Biochemist: The target is a bacterial HTH HARE-type domain-containing protein: MENQQEIILKTLEILLEIQLSSVKKALGKDVSKSNIIRRKSVKRKSMIEYCVQILTGEQGPLHVDKLVNILEERFGRVTDRDPLSSALAKKAKQGLLVRRVSPAMFEILS

The starting antibody Fv, numbered sequentially along each of its HC and LC chains, is: VH: QVQLQQSGTELKKPGASVKISCKATGYTFTKHAIEWIKQRPGHGLEWIGEIFIRSGYTNYNENFKGKATFTANTSSNTVYMQLSSLTSEDSAVYYCARYQNEVPLAYWGQGTLVTVSA VL: DIVMTQSQKFMSTSVGDRVSVTCKASQNVNDFLAWYQEKPGQSPKTLIYSASNRYSGVPDRFTGSASGTDFTLTITNVQSEDLAEYFCQQHLSLPFTFGGGTKLEIK

A model of the two together, with the target as the first chain:
């Protein structure tokens, strides 16, 4: 229900932006917004998605401090330790994506 | 802008060691890890490992543990890779490289040729 | 280790042709897949990242695609300057690994 409606609305939004860009071009107006929309359609990975993939690729659990460092120096994604640790702990409590092995230590949930 | 400048060609004898430098310019040195890659004809490209500059963390490909050692000098914005106990198997071009966000190895050094011969 | 297999080591083609270079991962790498071009006497250069995104400055005749663990670099309207070796790389799991390379020869 929500997923299908969201897909429809996002698709409609894209189509309306394309039509608006075409009208603006025909009227001799600036179409720089259409270029911005095209760039934004390239989806960036979330912080949690990067953490899951880091943990998937590593043997054994990782401390959140190491996750923070890898996110920044490899992927250019800056985050604070405590918000990241809290987000991962929430996923682990829900039984989703990761497992908390000990305080501040996480591994992939297989 | 971003540039990785490597040291020049090395000619070495078996059993020696070599230290290759990779000087970084055009960005904040401590914010980006450096990757090292070996290219040997017939063996393609091989990831040696990476060094995280601020933390000092390293990851080594198991095949290079005991062979390669990474260090960094934040005063000169330079990463070093030392190869020990050289053999003919170590004859290759060695590259340093760096991520740009989601783009792996977006910036490459020019490569350093190491030749090991008796 | 994740093995990246480029089954074609050599390919020969002509200017204007369409050619596809294939790469197979031994296990799921999601979209942590890149393609590199190495021209004679030059350092490798990134062509494709995230399996299908062209890096800055890469001509649109280069296209990356994926189906499961099968990855394809397609070059349309091949030009003489496309004489190079092409490598795939996974960067999901340590150690990061490359395909064996595919040398493209242009007649």
């Amino acid at each position: 229900m929500e997923n299908q409606q969201e897909i429809i609305l996002k698709t409609l939004e894209i189509l309306l932006e394309i039509q608006l860009s075409s009208v603006k071009k025909a009227l001799g107006k600036d179409v720089s917004k259409s270029n911005i929309i095209r760039r934004k359609s390239v989806k960036r990975k979330s912080m949690i998605e990067y953490c899951v993939q880091i943990l998937t690729g590593e043997q054994g659990p990782l401390h959140v401090d190491k996750l923070v460092n890898i996110l920044e120096e490899r992927f250019g994604r800056v985050t604070d330790r405590d918000p990241l640790s809290s987000a991962l702990a929430k996923k682990a409590k829900q039984g989703l994506l990761v497992r908390r092995v000990s305080p501040a230590m996480f591994e992939i949930l297989s | 802008q971003v540039q990785l400048q490597q040291s020049g060609t090395e000619l070495k004898k078996p059993g020696a060691s070599v230290k290759i430098s990779c000087k970084a310019t055009g960005y904040t040195f401590t914010k980006h890890a450096i990757e090292w890659i070996k290219q040997r004809p017939g063996h393609g490209l091989e990831w040696i490992g990476e060094i995280f500059i601020r933390s000092g963390y390293t990851n080594y490909n198991e095949n290079f543990k005991g062979k390669a050692t990474f260090t960094a000098n934040t005063s000169s914005n330079t990463v070093y890779m030392q190869l020990s106990s050289l053999t003919s198997e170590d004859s290759a071009v060695y590259y340093c490289a760096r991520y740009q966000n989601e783009v792996p190895l977006a910036y490459w050094g020019q490569g350093t040729l190491v030749t090991v011969s008796a | 280790d994740i093995v990246m297999t480029q089954s074609q080591k050599f390919m020969s083609t002509s200017v204007g042709d369409r050619v596809s270079v294939t790469c197979k991962a031994s296990q799921n790498v999601n979209d942590f897949l890149a393609w590199y071009q190495e021209k004679p006497g030059q350092s490798p250069k990134t062509l494709i990242y995230s399996a299908s995104n062209r890096y800055s400055g890469v001509p649109d005749r280069f296209t990356g695609s994926a189906s499961g663990t099968d990855f394809t670099l397609t070059i349309t309207n091949v030009q003489s300057e496309d004489l190079a070796e092409y490598f795939c790389q996974q960067h999901l799991s340590l150690p990061f690994t490359f395909g064996g390379g595919t040398k493209l020869e242009i007649k």

Structural biologist: All structures and binding outcomes here are computed from modeled interfaces, not measured.

Biochemist: What does HC A33D/N101D do?

Structural biologist: HC A33 rests against target E73, their backbones hydrogen-bonded, while HC N101 skims target R74, F75 and G76. The candidate scores far below the start and has no reliable pose. An aspartate beside E73 might be repelled, but either change could be responsible.

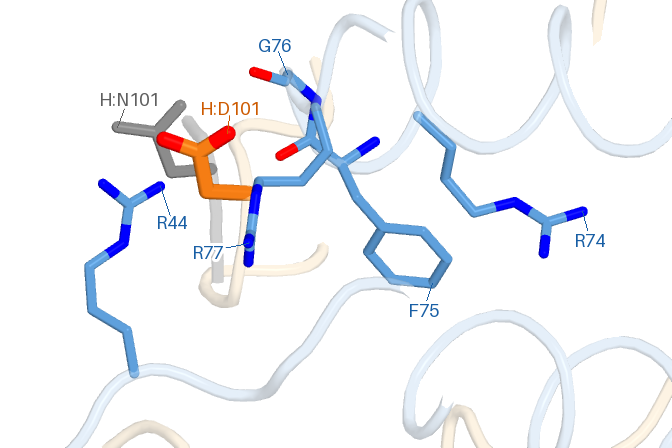
HC N101D laid onto the earlier pose near target R74, F75 and G76, with the old side chain gray, the new orange and target residues blue. The close-ups each come from a single predicted structure, whose polar contacts are dashed; the text goes by what most predictions agree on, which may be fewer bonds.

Biochemist: And HC A33N with LC L92F?

Structural biologist: HC A33 meets target E73, and LC L92 lies against target Q53. The predicted effect is negative. N33 keeps the backbone bond but loses the packing, and F92 shifts to target T56. Position 33 may need to stay small, though neither change is isolated.

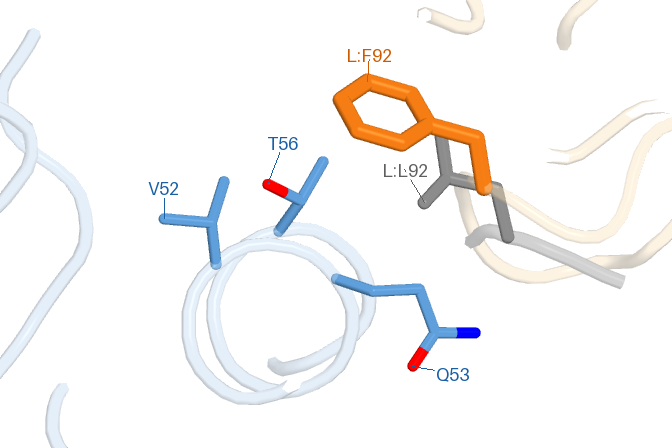
LC L92F beside target V52, Q53 and T56.

Biochemist: What about HC K31R with LC L94T?

Structural biologist: Both old residues are peripheral, HC K31 near target E72 and E73, LC L94 near target G57, E58 and R74. This ranks level with the start. R31 forms a salt bridge with E72 and T94 hydrogen-bonds to the G57 backbone, but exposed polar contacts may merely replace bonds to water.

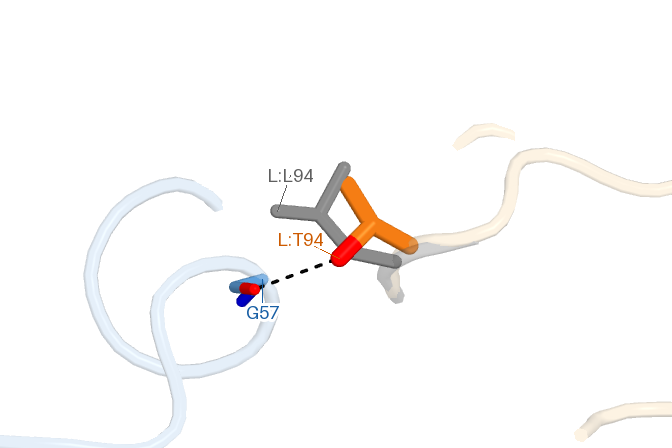
LC L94T beside target G57, with the old binder laid onto the new pose.

Biochemist: Suppose we take HC R54K with LC L94R?

Structural biologist: HC R54, in CDR-H2, pairs with target E72 and has a backbone bond to E73; LC L94 makes only glancing contact. Predicted binding is essentially unchanged. K54 loses the salt bridge, while R94 gains one with target E58 but approaches the like-charged R74. Gains and losses may cancel.

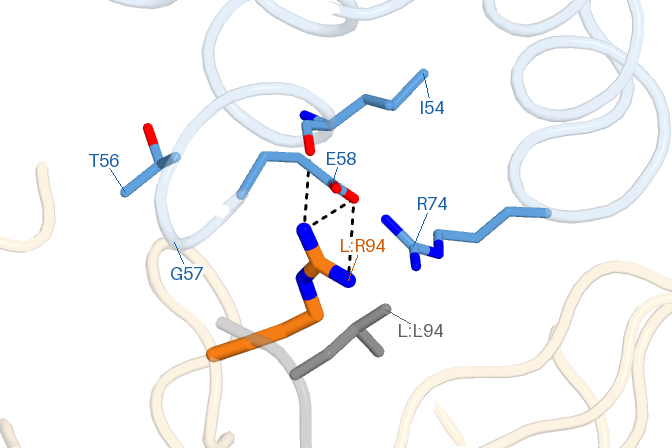
LC L94R near target G57, E58 and R74.

Biochemist: How does HC N59S with LC L92H fare?

Structural biologist: HC N59 grazes target E58 and R74, and LC L92 leans on target Q53. The predicted effect is neutral. S59 makes no lasting contact and H92 trades packing for a backbone hydrogen bond to Q53, apparently an even exchange. We still hold the starting design.

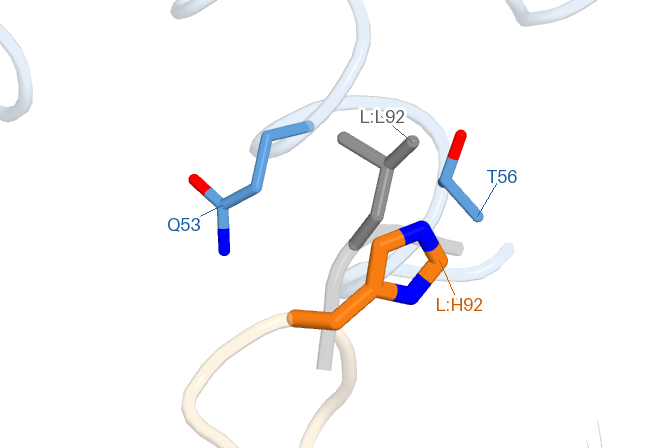
LC L92H beside target Q53 and T56.

Biochemist: And HC F52N alone?

Structural biologist: HC F52 nestles against target I70, E73 and R74. The change is predicted to impair binding severely, leaving no dependable pose. A short, polar asparagine probably cannot cover I70 and the hydrocarbon stems of the two charged residues.

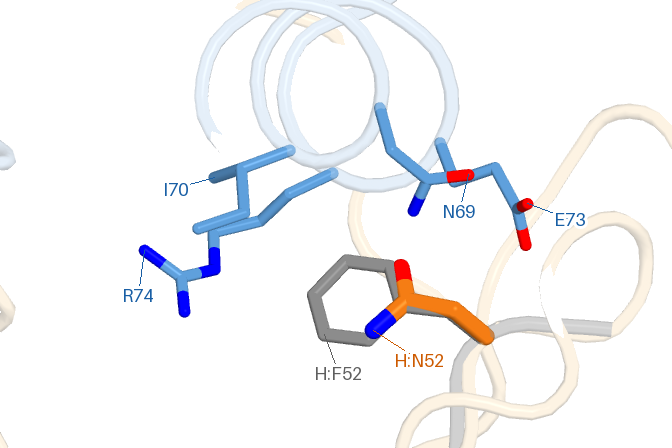
HC F52N laid onto the earlier pose near target I70, E73 and R74.

Biochemist: What about HC F52M/N59Y?

Structural biologist: HC F52 covers that same patch, while HC N59 hardly reaches target E58. This candidate scores above the start and becomes the working design. M52 preserves the packing, Y59 lies against E58 and hydrogen-bonds to it, and HC R54 adds a salt bridge to target E73. Methionine presumably supplies the nonpolar bulk, and tyrosine extra reach.

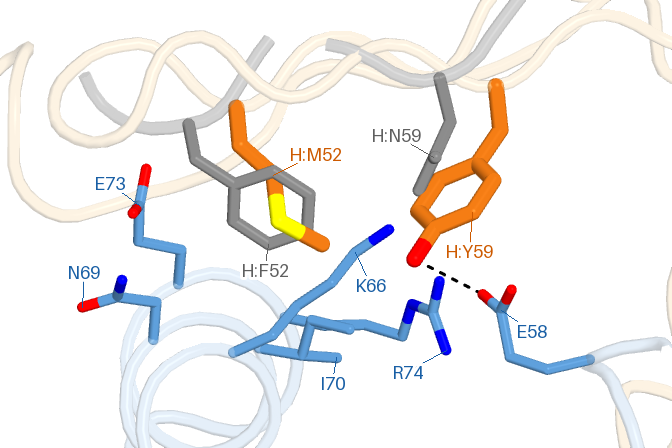
HC F52M/N59Y with target E58, I70, E73 and R74.

Biochemist: From there, HC I53S/R54G?

Structural biologist: Both old residues bond to target E73 through the backbone, and HC R54 also engages N69, E72 and E73 with its side chain. The pair ranks worse than the working design. Only the backbone bonds survive. Lost charge pairing is a likely cause, though S53 may contribute.

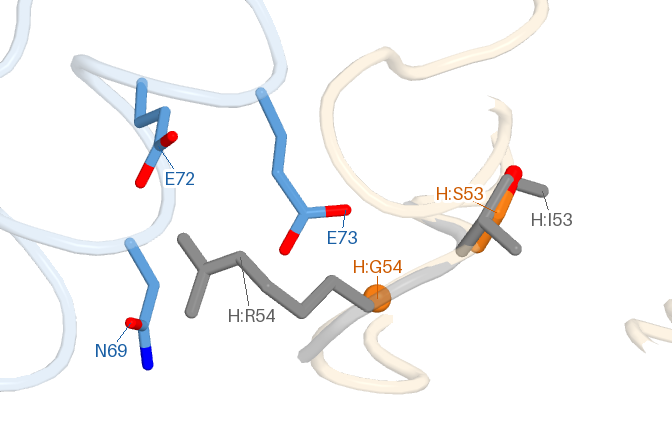
HC I53S/R54G near target N69, E72 and E73.

Biochemist: What happens with HC Y57E?

Structural biologist: HC Y57 lies across target K66 and N69. The variant is predicted to bind much more weakly. E57 forms a salt bridge with K66 but leaves N69, and HC R54 loses its bridge to target E73. The ring's broad surface seems worth more than an ion pair.

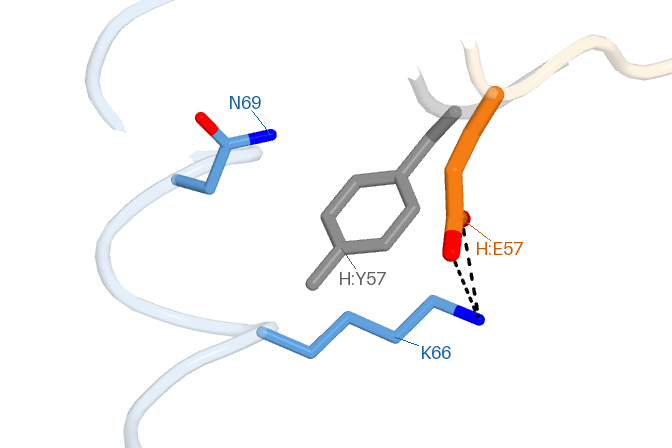
HC Y57E beside target K66 and N69.

Biochemist: And HC Y99F, in CDR-H3?

Structural biologist: HC Y99 sits against target R74 and F75. The candidate scores about the same as the working design and is not kept. F99 touches both residues too, suggesting the hydroxyl is dispensable.

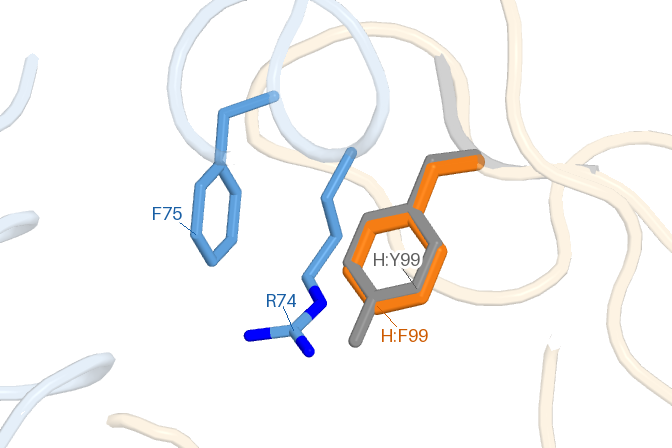
HC Y99F beside target R74 and F75.

Biochemist: What does HC T30S do?

Structural biologist: HC T30 just brushes target E73. There is no appreciable predicted effect. Serine is equally distant, as fits a position at the rim, although HC R54 drops its hydrogen bond to target N69.

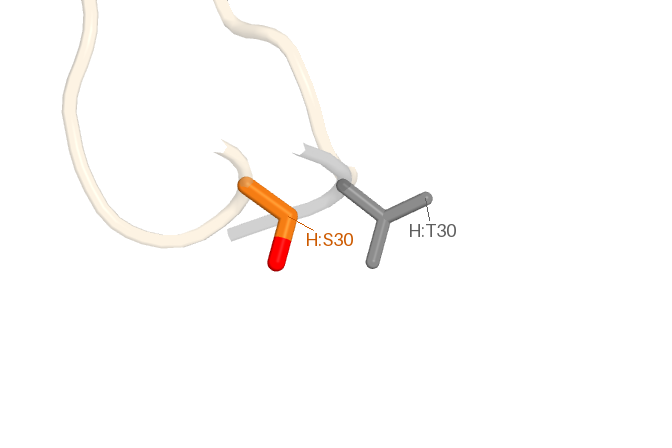
HC T30S, with no target residue close enough to draw.

Biochemist: How about HC R54W?

Structural biologist: The arginine bonds to target N69 and pairs with E72 and E73. The predicted effect is strongly negative. W54 retains only the backbone bond to E73. A bulky, neutral ring probably suits this acidic spot poorly, whereas the lysine candidate at least keeps the charge.

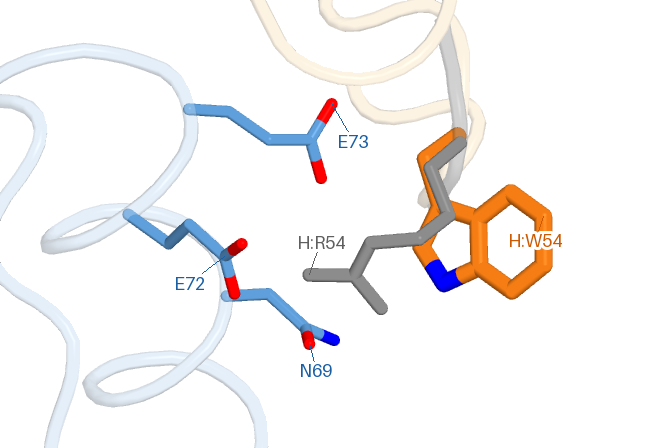
HC R54W near target N69, E72 and E73.

Biochemist: And HC S55K/Y99E?

Structural biologist: HC S55 touches target N69 and hydrogen-bonds to E73, while HC Y99 covers target R74 and F75. Together the changes rank far worse. K55 gives up the E73 bonds, E99 loses F75, and HC R54 and Y59 shed polar contacts. Both swaps plausibly hurt, but their shares are unknown.

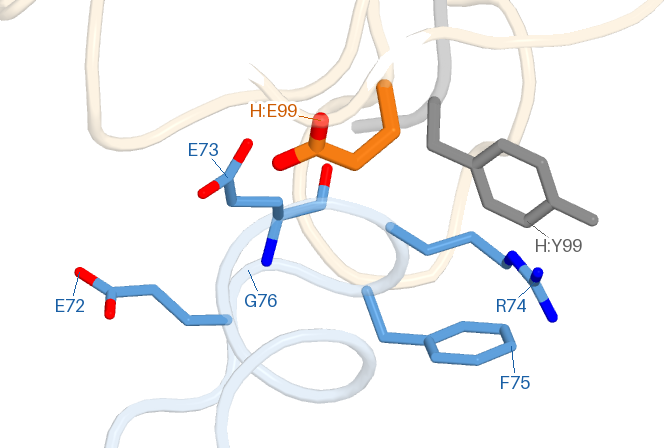
HC Y99E near target E73, R74 and F75.

Biochemist: What does the reversion HC Y59N show?

Structural biologist: HC Y59 provides packing and a hydrogen bond at target E58. Reverting it is predicted to impair binding. Asparagine again only skims E58 and R74. Since HC M52 stays, this isolates a benefit from the tyrosine, probably through its longer reach.

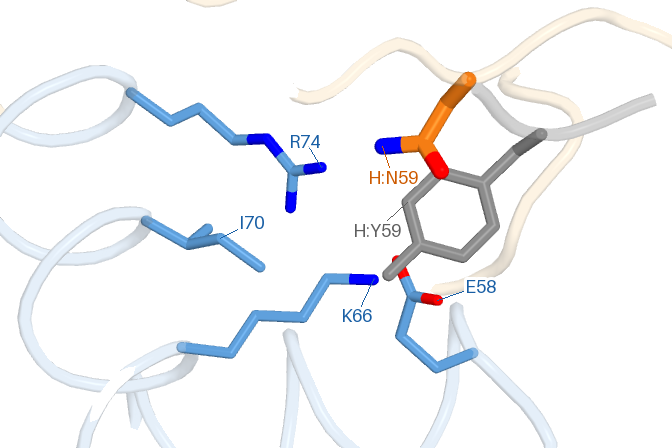
HC Y59N near target E58 and R74.

Biochemist: What about LC F96Y?

Structural biologist: LC F96, in CDR-L3, makes faint contact with target Q53 and R74. The candidate is predicted to bind more tightly and becomes the working design. Y96 hydrogen-bonds to both, and HC Y57 gains a bond to target N69. The added hydroxyl apparently reaches polar partners that the bare ring cannot satisfy.

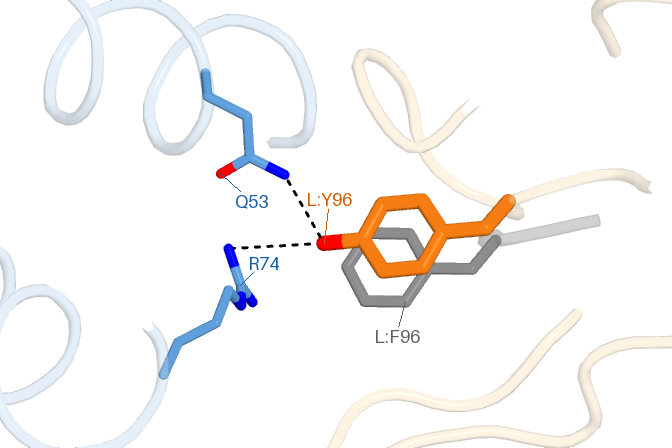
LC F96Y beside target Q53 and R74.

Biochemist: And LC L92Y/L94F on top of that?

Structural biologist: LC L92 now contacts target Q53 and T56, and LC L94 rests on target G57. The pair scores above the working design and replaces it. Y92 extends to target V52, while F94 stays over G57. LC F32 gains target F75, and LC N30 and D31 make backbone bonds to target K45, although D31 loses its salt bridge there and HC E102 its bond to target Y50. Broader packing may explain the gain, but neither ring can take sole credit.

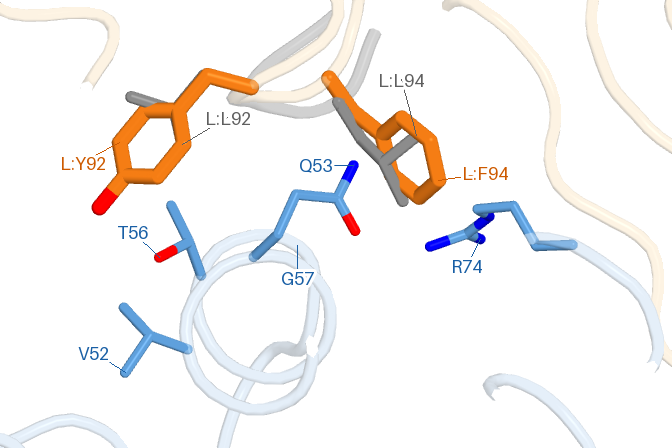
LC L92Y/L94F with target V52, Q53, T56 and G57.

Biochemist: How does HC Y99W/E102M do?

Structural biologist: HC Y99 lies against target R74 and F75, and HC E102 against target Y50. This ranks far worse, with no trustworthy pose. Tryptophan may be too large, or the glutamate may matter near target R44; there are no firm contacts to settle it.

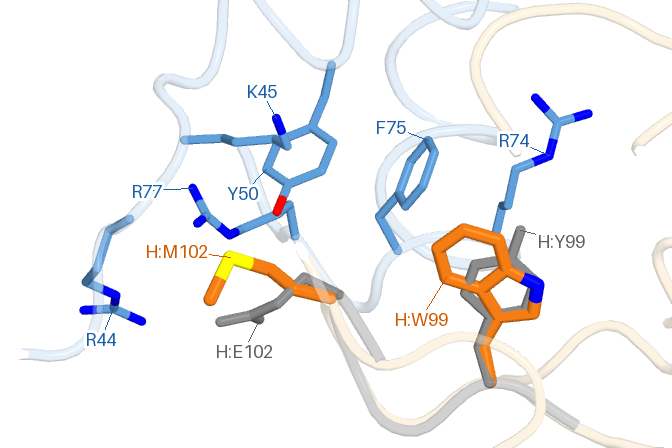
HC Y99W/E102M laid onto the earlier pose near target R44, Y50, R74 and F75.

Biochemist: And LC N53M/Y92P?

Structural biologist: LC N53, in CDR-L2, touches target V42 and hydrogen-bonds to the K43 backbone; LC Y92 spans target V52, Q53 and T56. The changes are predicted to impair binding greatly. M53 loses the hydrogen bond, and P92 exchanges all that packing for a backbone bond to target G57. The backbone bonds to target K45 also go. Proline may reshape the loop, though M53 could share the blame.

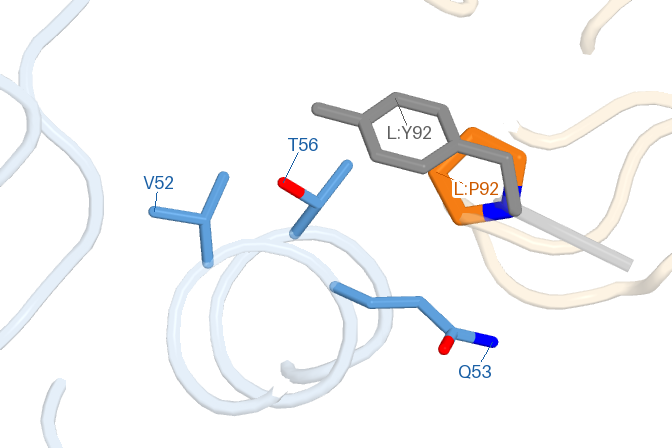
LC Y92P near target V52, Q53 and T56.

Biochemist: Which design comes out best overall?

Structural biologist: The one carrying HC F52M/N59Y and LC L92Y/L94F/F96Y, which ranks far better than the start and has a confidently modeled interface: VH: QVQLQQSGTELKKPGASVKISCKATGYTFTKHAIEWIKQRPGHGLEWIGEIMIRSGYTYYNENFKGKATFTANTSSNTVYMQLSSLTSEDSAVYYCARYQNEVPLAYWGQGTLVTVSA VL: DIVMTQSQKFMSTSVGDRVSVTCKASQNVNDFLAWYQEKPGQSPKTLIYSASNRYSGVPDRFTGSASGTDFTLTITNVQSEDLAEYFCQQHYSFPYTFGGGTKLEIK

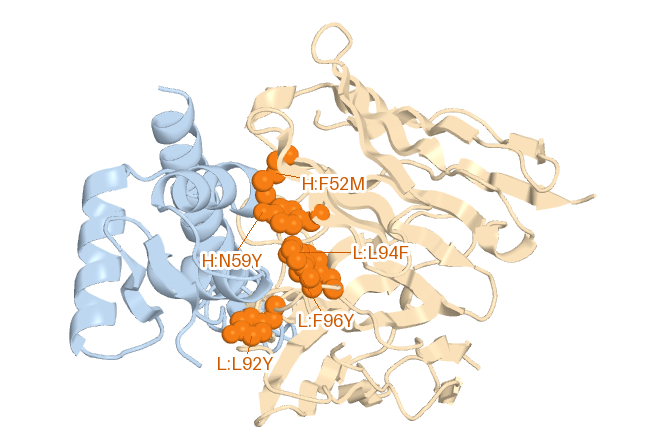
The final complex, target pale blue and binder pale orange, with side chains that differ from the start as orange spheres.

Biochemist: So what does this target want from a binder?

Structural biologist: The predictions favor a CDR-H2 that grips the target helix around E73 and R74: nonpolar bulk at HC 52, a positive side chain at HC 54, and tyrosines at HC 57 and 59 reaching K66, N69 and E58. Small HC A33 and S55 bond to E73, and HC E50 pairs with R74. HC 99 takes tyrosine or phenylalanine against R74 and F75. The LC does best with a hydroxyl at 96 for target Q53 and rings together at 92 and 94 along V52 to G57.

They disfavor asparagine at HC 52, tryptophan at HC 54 and glutamate at HC 57. Larger residues at HC 33 or 55 and proline at LC 92 are suspect, though seen only in combinations. New salt bridges at the rim bring no evident predicted gain, and should not come at the cost of aromatic packing.